# Design review: a minibinder for a Bro-N domain-containing protein

The target is a Bro-N domain-containing protein, possibly a single domain of it, and the binder is a helical minibinder of 70 residues.

Target sequence: MKKDSIKIFEDSTIRTVWDSDNEKWYISIVDVISVLTDSANPQVYWRVLKKRLLAEGNQTVTNCNGLKMLAPDGKMRMTDVANTEQLFRLIQSIPSPKAIHLSL

Starting binder: MSNMEMIQEIERLLARAQELAAIENKTEAEKQELRDIASQIEELLKKVNLSKGERKITKMMVMVMKMDVQ

The two are predicted to dock like this:
């Protein structure tokens, strides 16, 4: 069973889903990108990043799924999500002039 | 502890958190280690000098840790 939730990060919202069957959180990737990059179009940013990571053979992106989530226009739209482990890996892959370089 | 040492400690704690996040069906001890890591990073964030963007990323990763152990 999946249960929608909104997390507040500073003054921004991040859409999440709790999946009780798998006991995992899923987090909207574009919402995270919006917060971290200040991109005017986080959907386009993610589309470009995702395409590059897939071309590089990134297994984290290959294993990411989509869930229908409420979009700002009020429609339910397929939204790429990451679980917590996937999100840790993806944040490190964001080429951002504002991100710290955490050498992991 | 110098600013550089605090940054290096945050990096070490985040690396450990990433290892723990990859564990399927974590034990309570592993969950407690993640909670302790989150608390340690929050304390370091009070003292460390980071850019706004670096602070935001670090805070985001702490939020994700706390979700992982709820």
């Amino acid at each position: 069973m999946k249960k929608d939730s909104i997390k507040i990060f500073e003054d921004s919202t991040i859409r999440t889903v709790w999946d009780s069957d798998n006991e995992k959180w899923y987090i909207s990737i574009v919402d995270v990108i919006s917060v971290l990059t200040d991109s005017a179009n986080p959907q386009v940013y993610w589309r470009v990043l995702k395409k590059r990571l897939l071309a590089e053979g990134n297994q984290t992106v290959t294993n990411c799924n989509g869930l229908k989530m409420l979009a700002p226009d009020g429609k339910m739209r397929m939204t790429d999500v990451a679980n917590t482990e996937q999100l840790f890996r993806l944040i490190q892959s964001i080429p951002s002039p504002k991100a710290i370089h955490l050498s992991l | 502890m110098s600013n550089m040492e605090m940054i290096q400690e945050i990096e070490r704690l985040l690396a450990r958190a990433q290892e723990l996040a990859a564990i399927e069906n974590k034990t309570e001890a592993e969950k407690q280690e993640l909670r302790d890591i989150a608390s340690q990073i929050e304390e370091l964030l009070k003292k460390v000098n980071l850019s706004k963007g670096e602070r935001k990323i670090t805070k985001m990763m702490v939020m994700v840790m706390k979700m992982d152990v709820q």

The site combines target strands carrying Phe9, Ile14 and Trp25 with helices carrying Val35, Leu36 and the stretch from Thr84 to Gln92. The binder meets it mainly through helices 1 and 3. All structures here are computed, so every effect on binding is a prediction rather than a measurement. Each variant is built on, and compared with, the best design so far, called the parent.

## Helix 3 and the target's strands

The M63F variant is predicted to be a better binder than its parent, the starting design. Binder Met63, on helix 3, rests against target Phe9 alone, whereas Phe63 also reaches Lys7 and Ile8. The broad ring probably covers this strand more fully, outweighing a lost contact between binder Ala21 and target Phe88. M63F is carried forward.

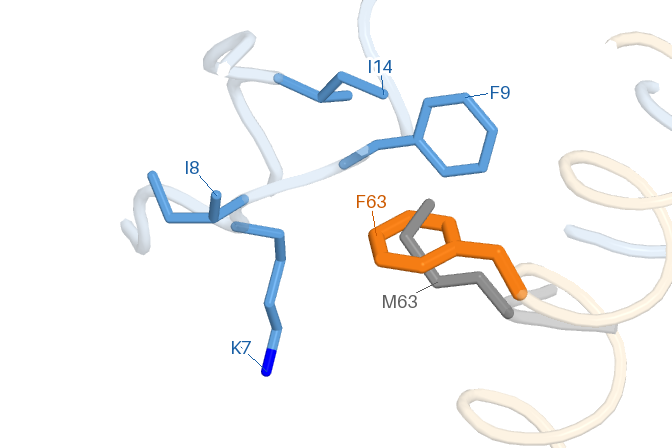
M63F beside target Lys7, Ile8, Phe9 and Ile14, with the old side chain gray, the new one orange and target residues blue. Only one of the repeated predictions is pictured each time, with dashes for its possible hydrogen bonds; a bond that most other predictions lack is treated as absent in the text.

The K59N/M67Y variant's affinity is estimated to be far lower than the parent's. On helix 3, Asn59 replaces a salt bridge to target Glu10 with a hydrogen bond. Binder Tyr67 touches target Lys7 and Trp25, but gives up methionine's packing against Thr16 and Ile27 and the backbone hydrogen bond to Trp25. Binder Lys56 and Ile57 also lose contacts. The rigid ring may fit poorly, though neither mutation can be blamed alone, and both are dropped.

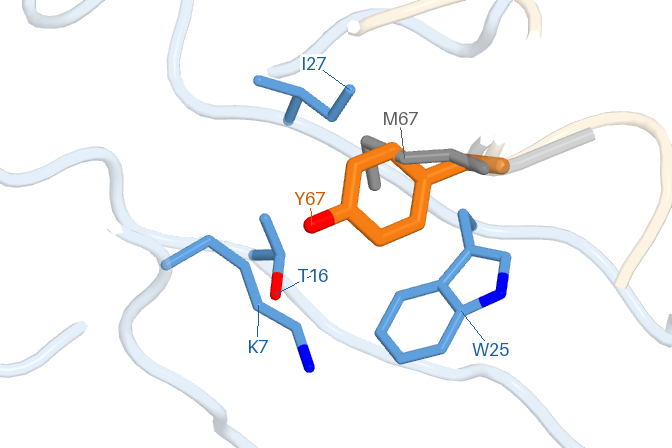
M67Y among target Lys7, Thr16, Trp25 and Ile27.

E24H/F63L is expected to make the binder inferior to the parent. In a binder loop, His24 loses glutamate's salt bridge to target Lys24. Binder Leu63 only grazes target Lys7 and Phe9, and binder Lys56 comes away from Phe9, Val35 and Leu36. The missing charge, the missing ring or both could be responsible. The parent stays.

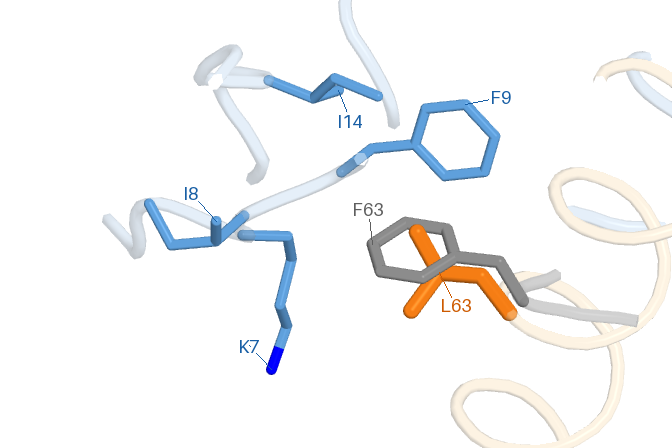
F63L beside target Lys7, Ile8, Phe9 and Ile14.

## Helix 3 and the target's helices

After V64D, the modelled binder holds the target far more loosely than the parent does. Binder Val64 sits against target Thr84, Leu87 and Phe88, while the aspartate variant cannot be placed reliably. Burying a carboxylate in this largely nonpolar patch would probably strip it of water with little compensation. Valine stays.

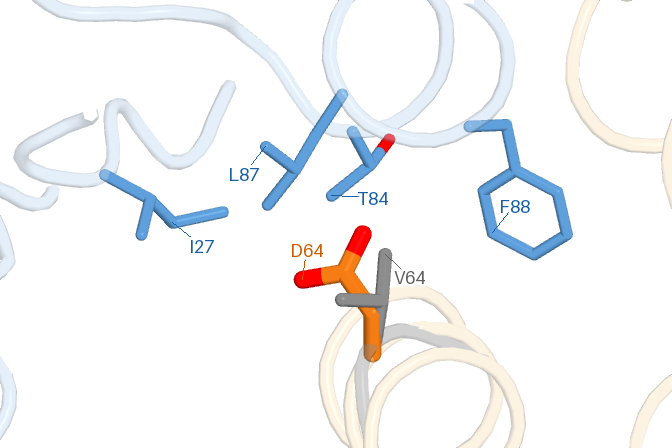
V64D laid onto the parent's pose, near target Ile27, Thr84, Leu87 and Phe88.

In models of the complex, K56Y binds less favorably than the parent. Binder Lys56 lies along target Phe9, Val35 and Leu36; tyrosine keeps Val35 but trades the others for Glu10. Lysine's flexible hydrocarbon stem seems to follow this surface better than a stiff ring, and it is retained.

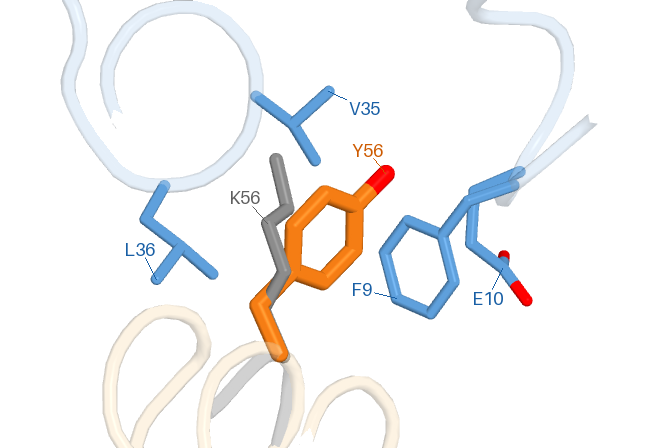
K56Y with target Phe9, Glu10, Val35 and Leu36.

## Around the target's C-terminal region

The I7L variant is predicted to be about as good a binder as the parent. Binder Ile7, on helix 1, only brushes target Ile100, and leucine makes no lasting contact, so little appears to be at stake. The mutation is not kept.

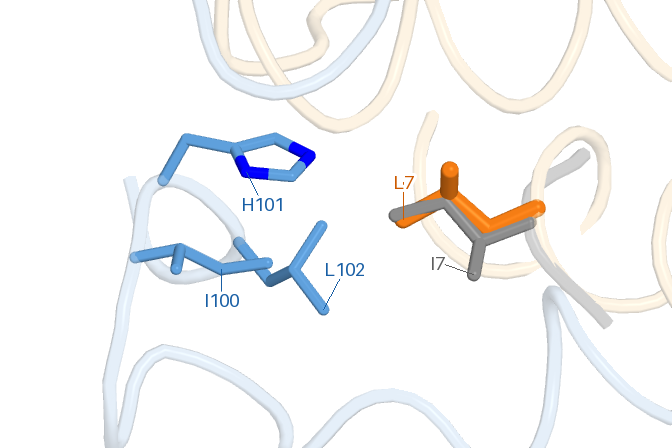
Binder mutation I7L near target Ile100, His101 and Leu102.

The estimated affinity of I57K/D68S is higher than the parent's. On helix 3, Ile57 touches target Leu36, whereas Lys57 extends along Ile91 and Gln92 and hydrogen bonds to the backbone of Ile94. Binder Ser68 still touches target Thr84 but lacks aspartate's hydrogen bond. Packing shifts elsewhere too: target Phe88, for example, gains binder Leu14 and loses Val64. Lysine's reach to a backbone carbonyl is a plausible benefit, but this pair alone cannot establish it. Both mutations enter the parent.

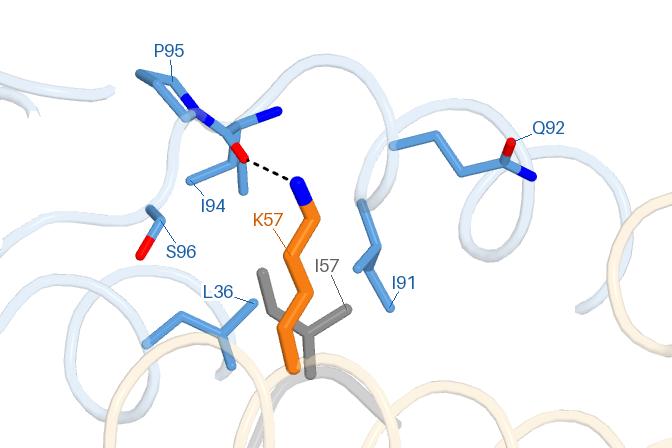
I57K with target Leu36, Ile91, Gln92 and Ile94.

K57R is expected to leave binding on par with the parent. Binder Arg57 keeps the hydrogen bond to the target's Ile94 backbone and adds one to that of Ile91. It no longer touches Gln92, however, and binder Leu14 leaves target Phe88. Either long, positively charged donor apparently serves, and lysine stays.

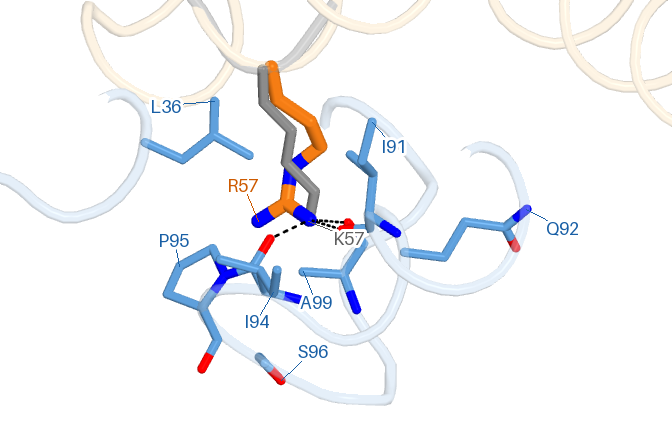
K57R with target Ile91, Gln92, Ile94 and their neighbors.

After A22H, the binder is computed to hold on about as tightly as the parent. On helix 1, Ala22 scarcely reaches target Glu85, while histidine rests against it and hydrogen bonds to both Glu85 and Arg89. These bonds may merely replace ones made with water. Alanine is retained.

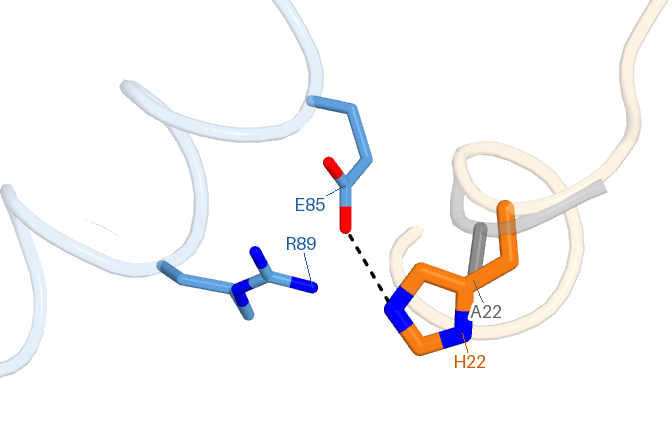
A22H beside target Glu85 and Arg89.

## The central nonpolar surface and target Phe88

The modelled M60R/V64T variant binds far less favorably than the parent. Binder Met60 nestles among target Phe9, Ile14, Val32, Val35, Leu36 and Ile91, with binder Val64 a helical turn away against Thr84 and Leu87. The variant has no trustworthy bound arrangement. A charge and a hydroxyl probably suit this oily surface poorly, although their separate costs are unknown. Neither is kept.

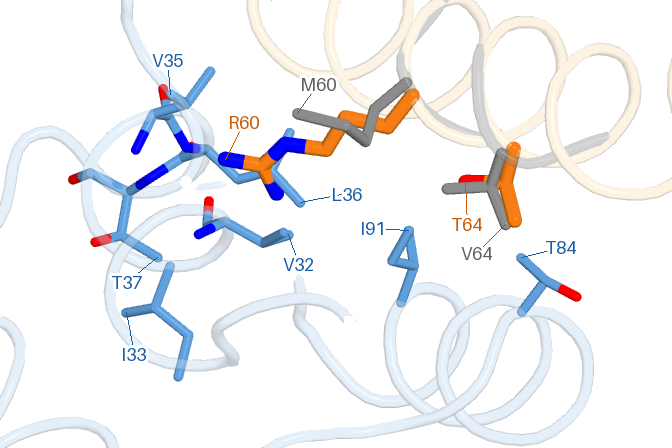
M60R/V64T laid onto the parent's pose, near target Val32, Val35, Leu36, Thr84 and Ile91.

The A21L variant is predicted to be a better binder than the parent. On helix 1, Ala21 touches only target Glu85, while leucine spans Glu85 and Phe88. Binder Lys56 also regains target Leu36. The larger nonpolar side chain likely fills space beside the aromatic ring. A21L joins the parent.

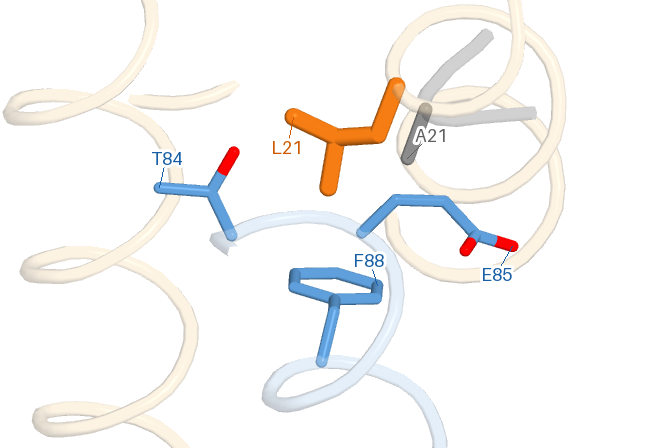
A21L beside target Thr84, Glu85 and Phe88.

The M65E variant's affinity is estimated to be close to the parent's. At this helix 3 position, methionine and glutamate both lean on target Phe88, and binder Ser51 picks up target Lys98. Glutamate may pack through its stem while leaving its charge in water. Methionine stays.

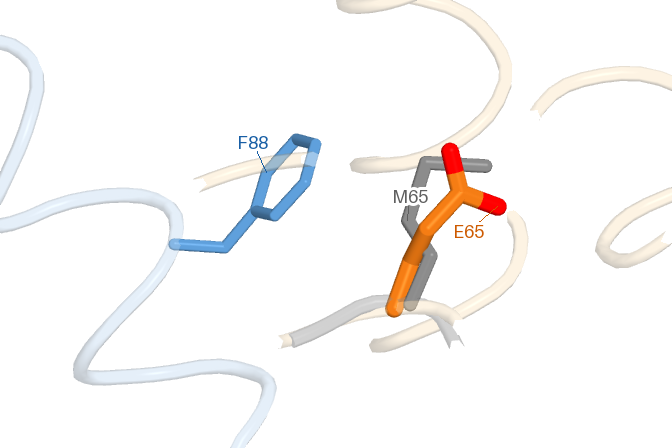
M65E beside target Phe88.

## Toward the ends of helix 3

S68D is expected to put binding level with the parent. Restoring the binder's aspartate restores its hydrogen bond to target Thr84, with no evident benefit. This suggests that I57K supplies the gain in I57K/D68S, although the background now includes Leu21. Serine remains.

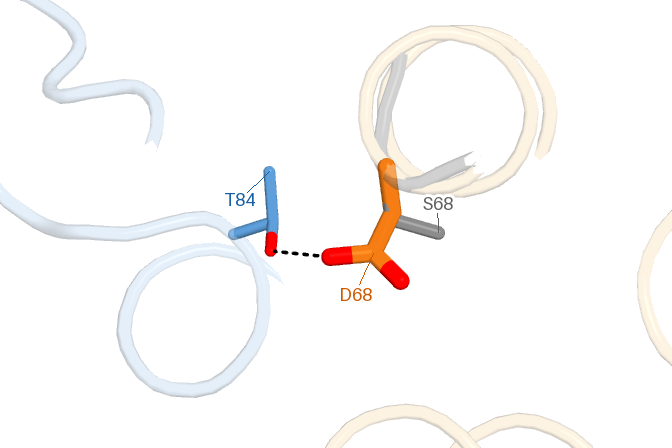
S68D beside target Thr84.

After K59Y/M67I, the modelled binder grips about as tightly as the parent. Binder Tyr59 stays on target Phe9 but loses the Glu10 salt bridge. Binder Ile67 gives up target Lys7 and Thr16, yet keeps Trp25, Ile27 and the backbone hydrogen bond. Target Ile14 passes from binder Met60 to Phe63, and binder Glu54 gains a hydrogen bond to target Ser96. The effects may be small or may cancel, and the parent is unchanged.

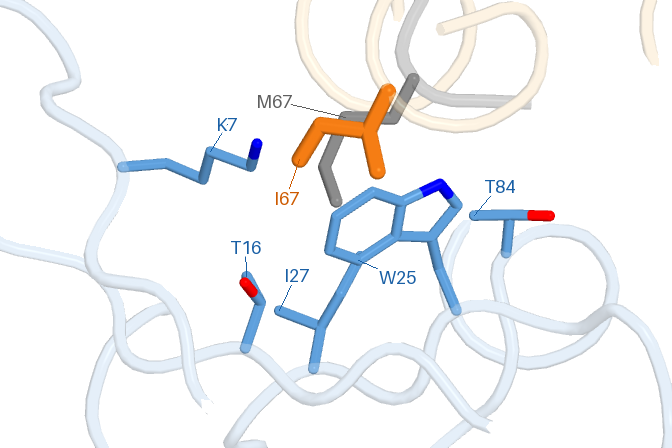
M67I among target Lys7, Thr16, Trp25 and Ile27.

In the computed complex, K56W/M67W binds far less favorably than the parent. Binder Trp56 trades target Val35 for Glu10. Binder Trp67 keeps methionine's packing partners but loses the backbone hydrogen bond to target Trp25, while binder Glu54 again bonds to target Ser96. Tyr67 loses the same backbone bond, so large rings here may displace the main chain. K56Y suggests that Trp56 could also contribute. Both mutations are dropped.

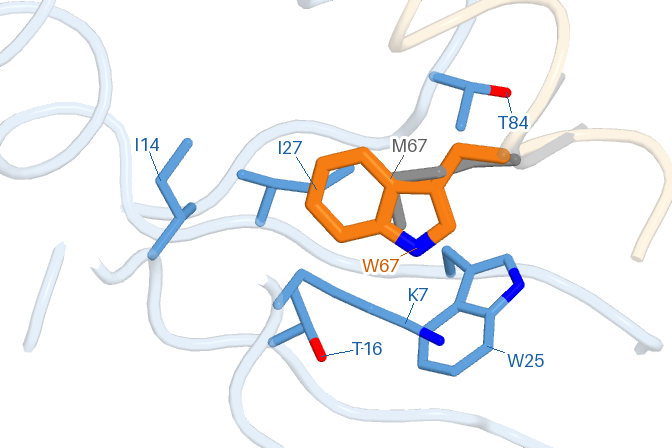
M67W among target Lys7, Thr16, Trp25 and Ile27.

The S68H variant is predicted to bind about as well as the parent. Binder His68 keeps serine's contact with target Thr84 and adds a hydrogen bond, which, as with aspartate, appears to matter little. Serine is kept.

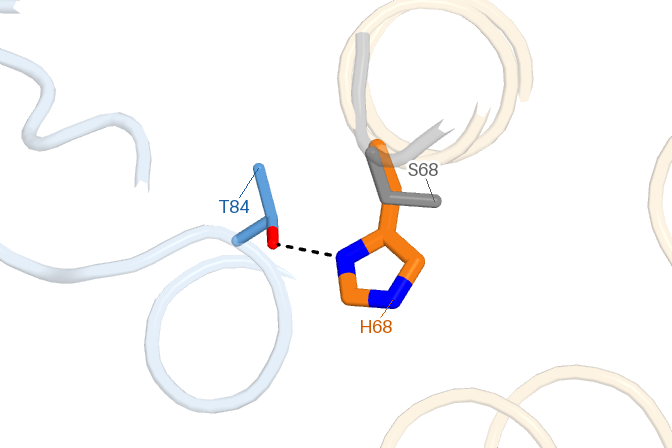
S68H beside target Thr84.

## The whole interface

The best design of the series is A21L/I57K/M63F/D68S. It is predicted to bind far better than the start, and its interface is modelled with confidence.

Final binder: MSNMEMIQEIERLLARAQELLAIENKTEAEKQELRDIASQIEELLKKVNLSKGERKKTKMMVFVMKMSVQ

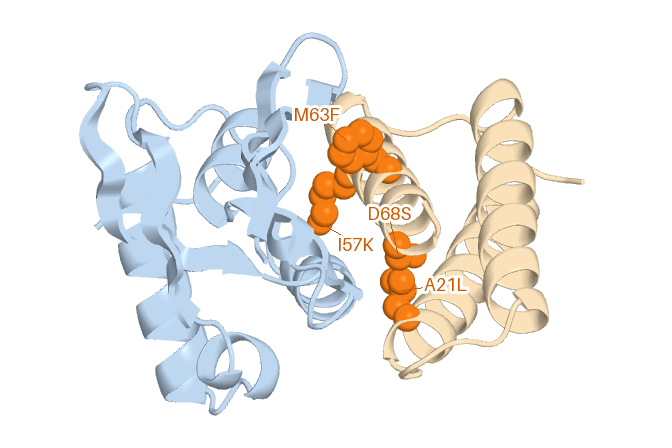
The final complex, with the target pale blue, the binder pale orange and side chains that differ from the start as orange spheres.

The predictions favor a nonpolar center on binder helix 3: Met60 and Val64 against the target's hydrophobic surface, and an aromatic Phe63 over its Lys7 to Phe9 strand. Around this center they favor flexible Lys56, lysine or arginine at 57 to reach the backbone of target Ile94, and methionine or isoleucine at 67, preserving the backbone bond to target Trp25. On helix 1 they favor Leu21 against target Phe88. Binder Glu24 is prudent to keep for its salt bridge, though it is never changed alone.

The models disfavor aspartate at binder position 64 and tyrosine at 56. Paired mutations also warn, less specifically, against arginine at 60, threonine at 64, leucine at 63, tryptophan at 56 and large aromatics at 67. Binder positions 7, 22, 65 and 68 tolerate the substitutions tried, and extra hydrogen bonds from 22 or 68 bring no predicted gain in affinity.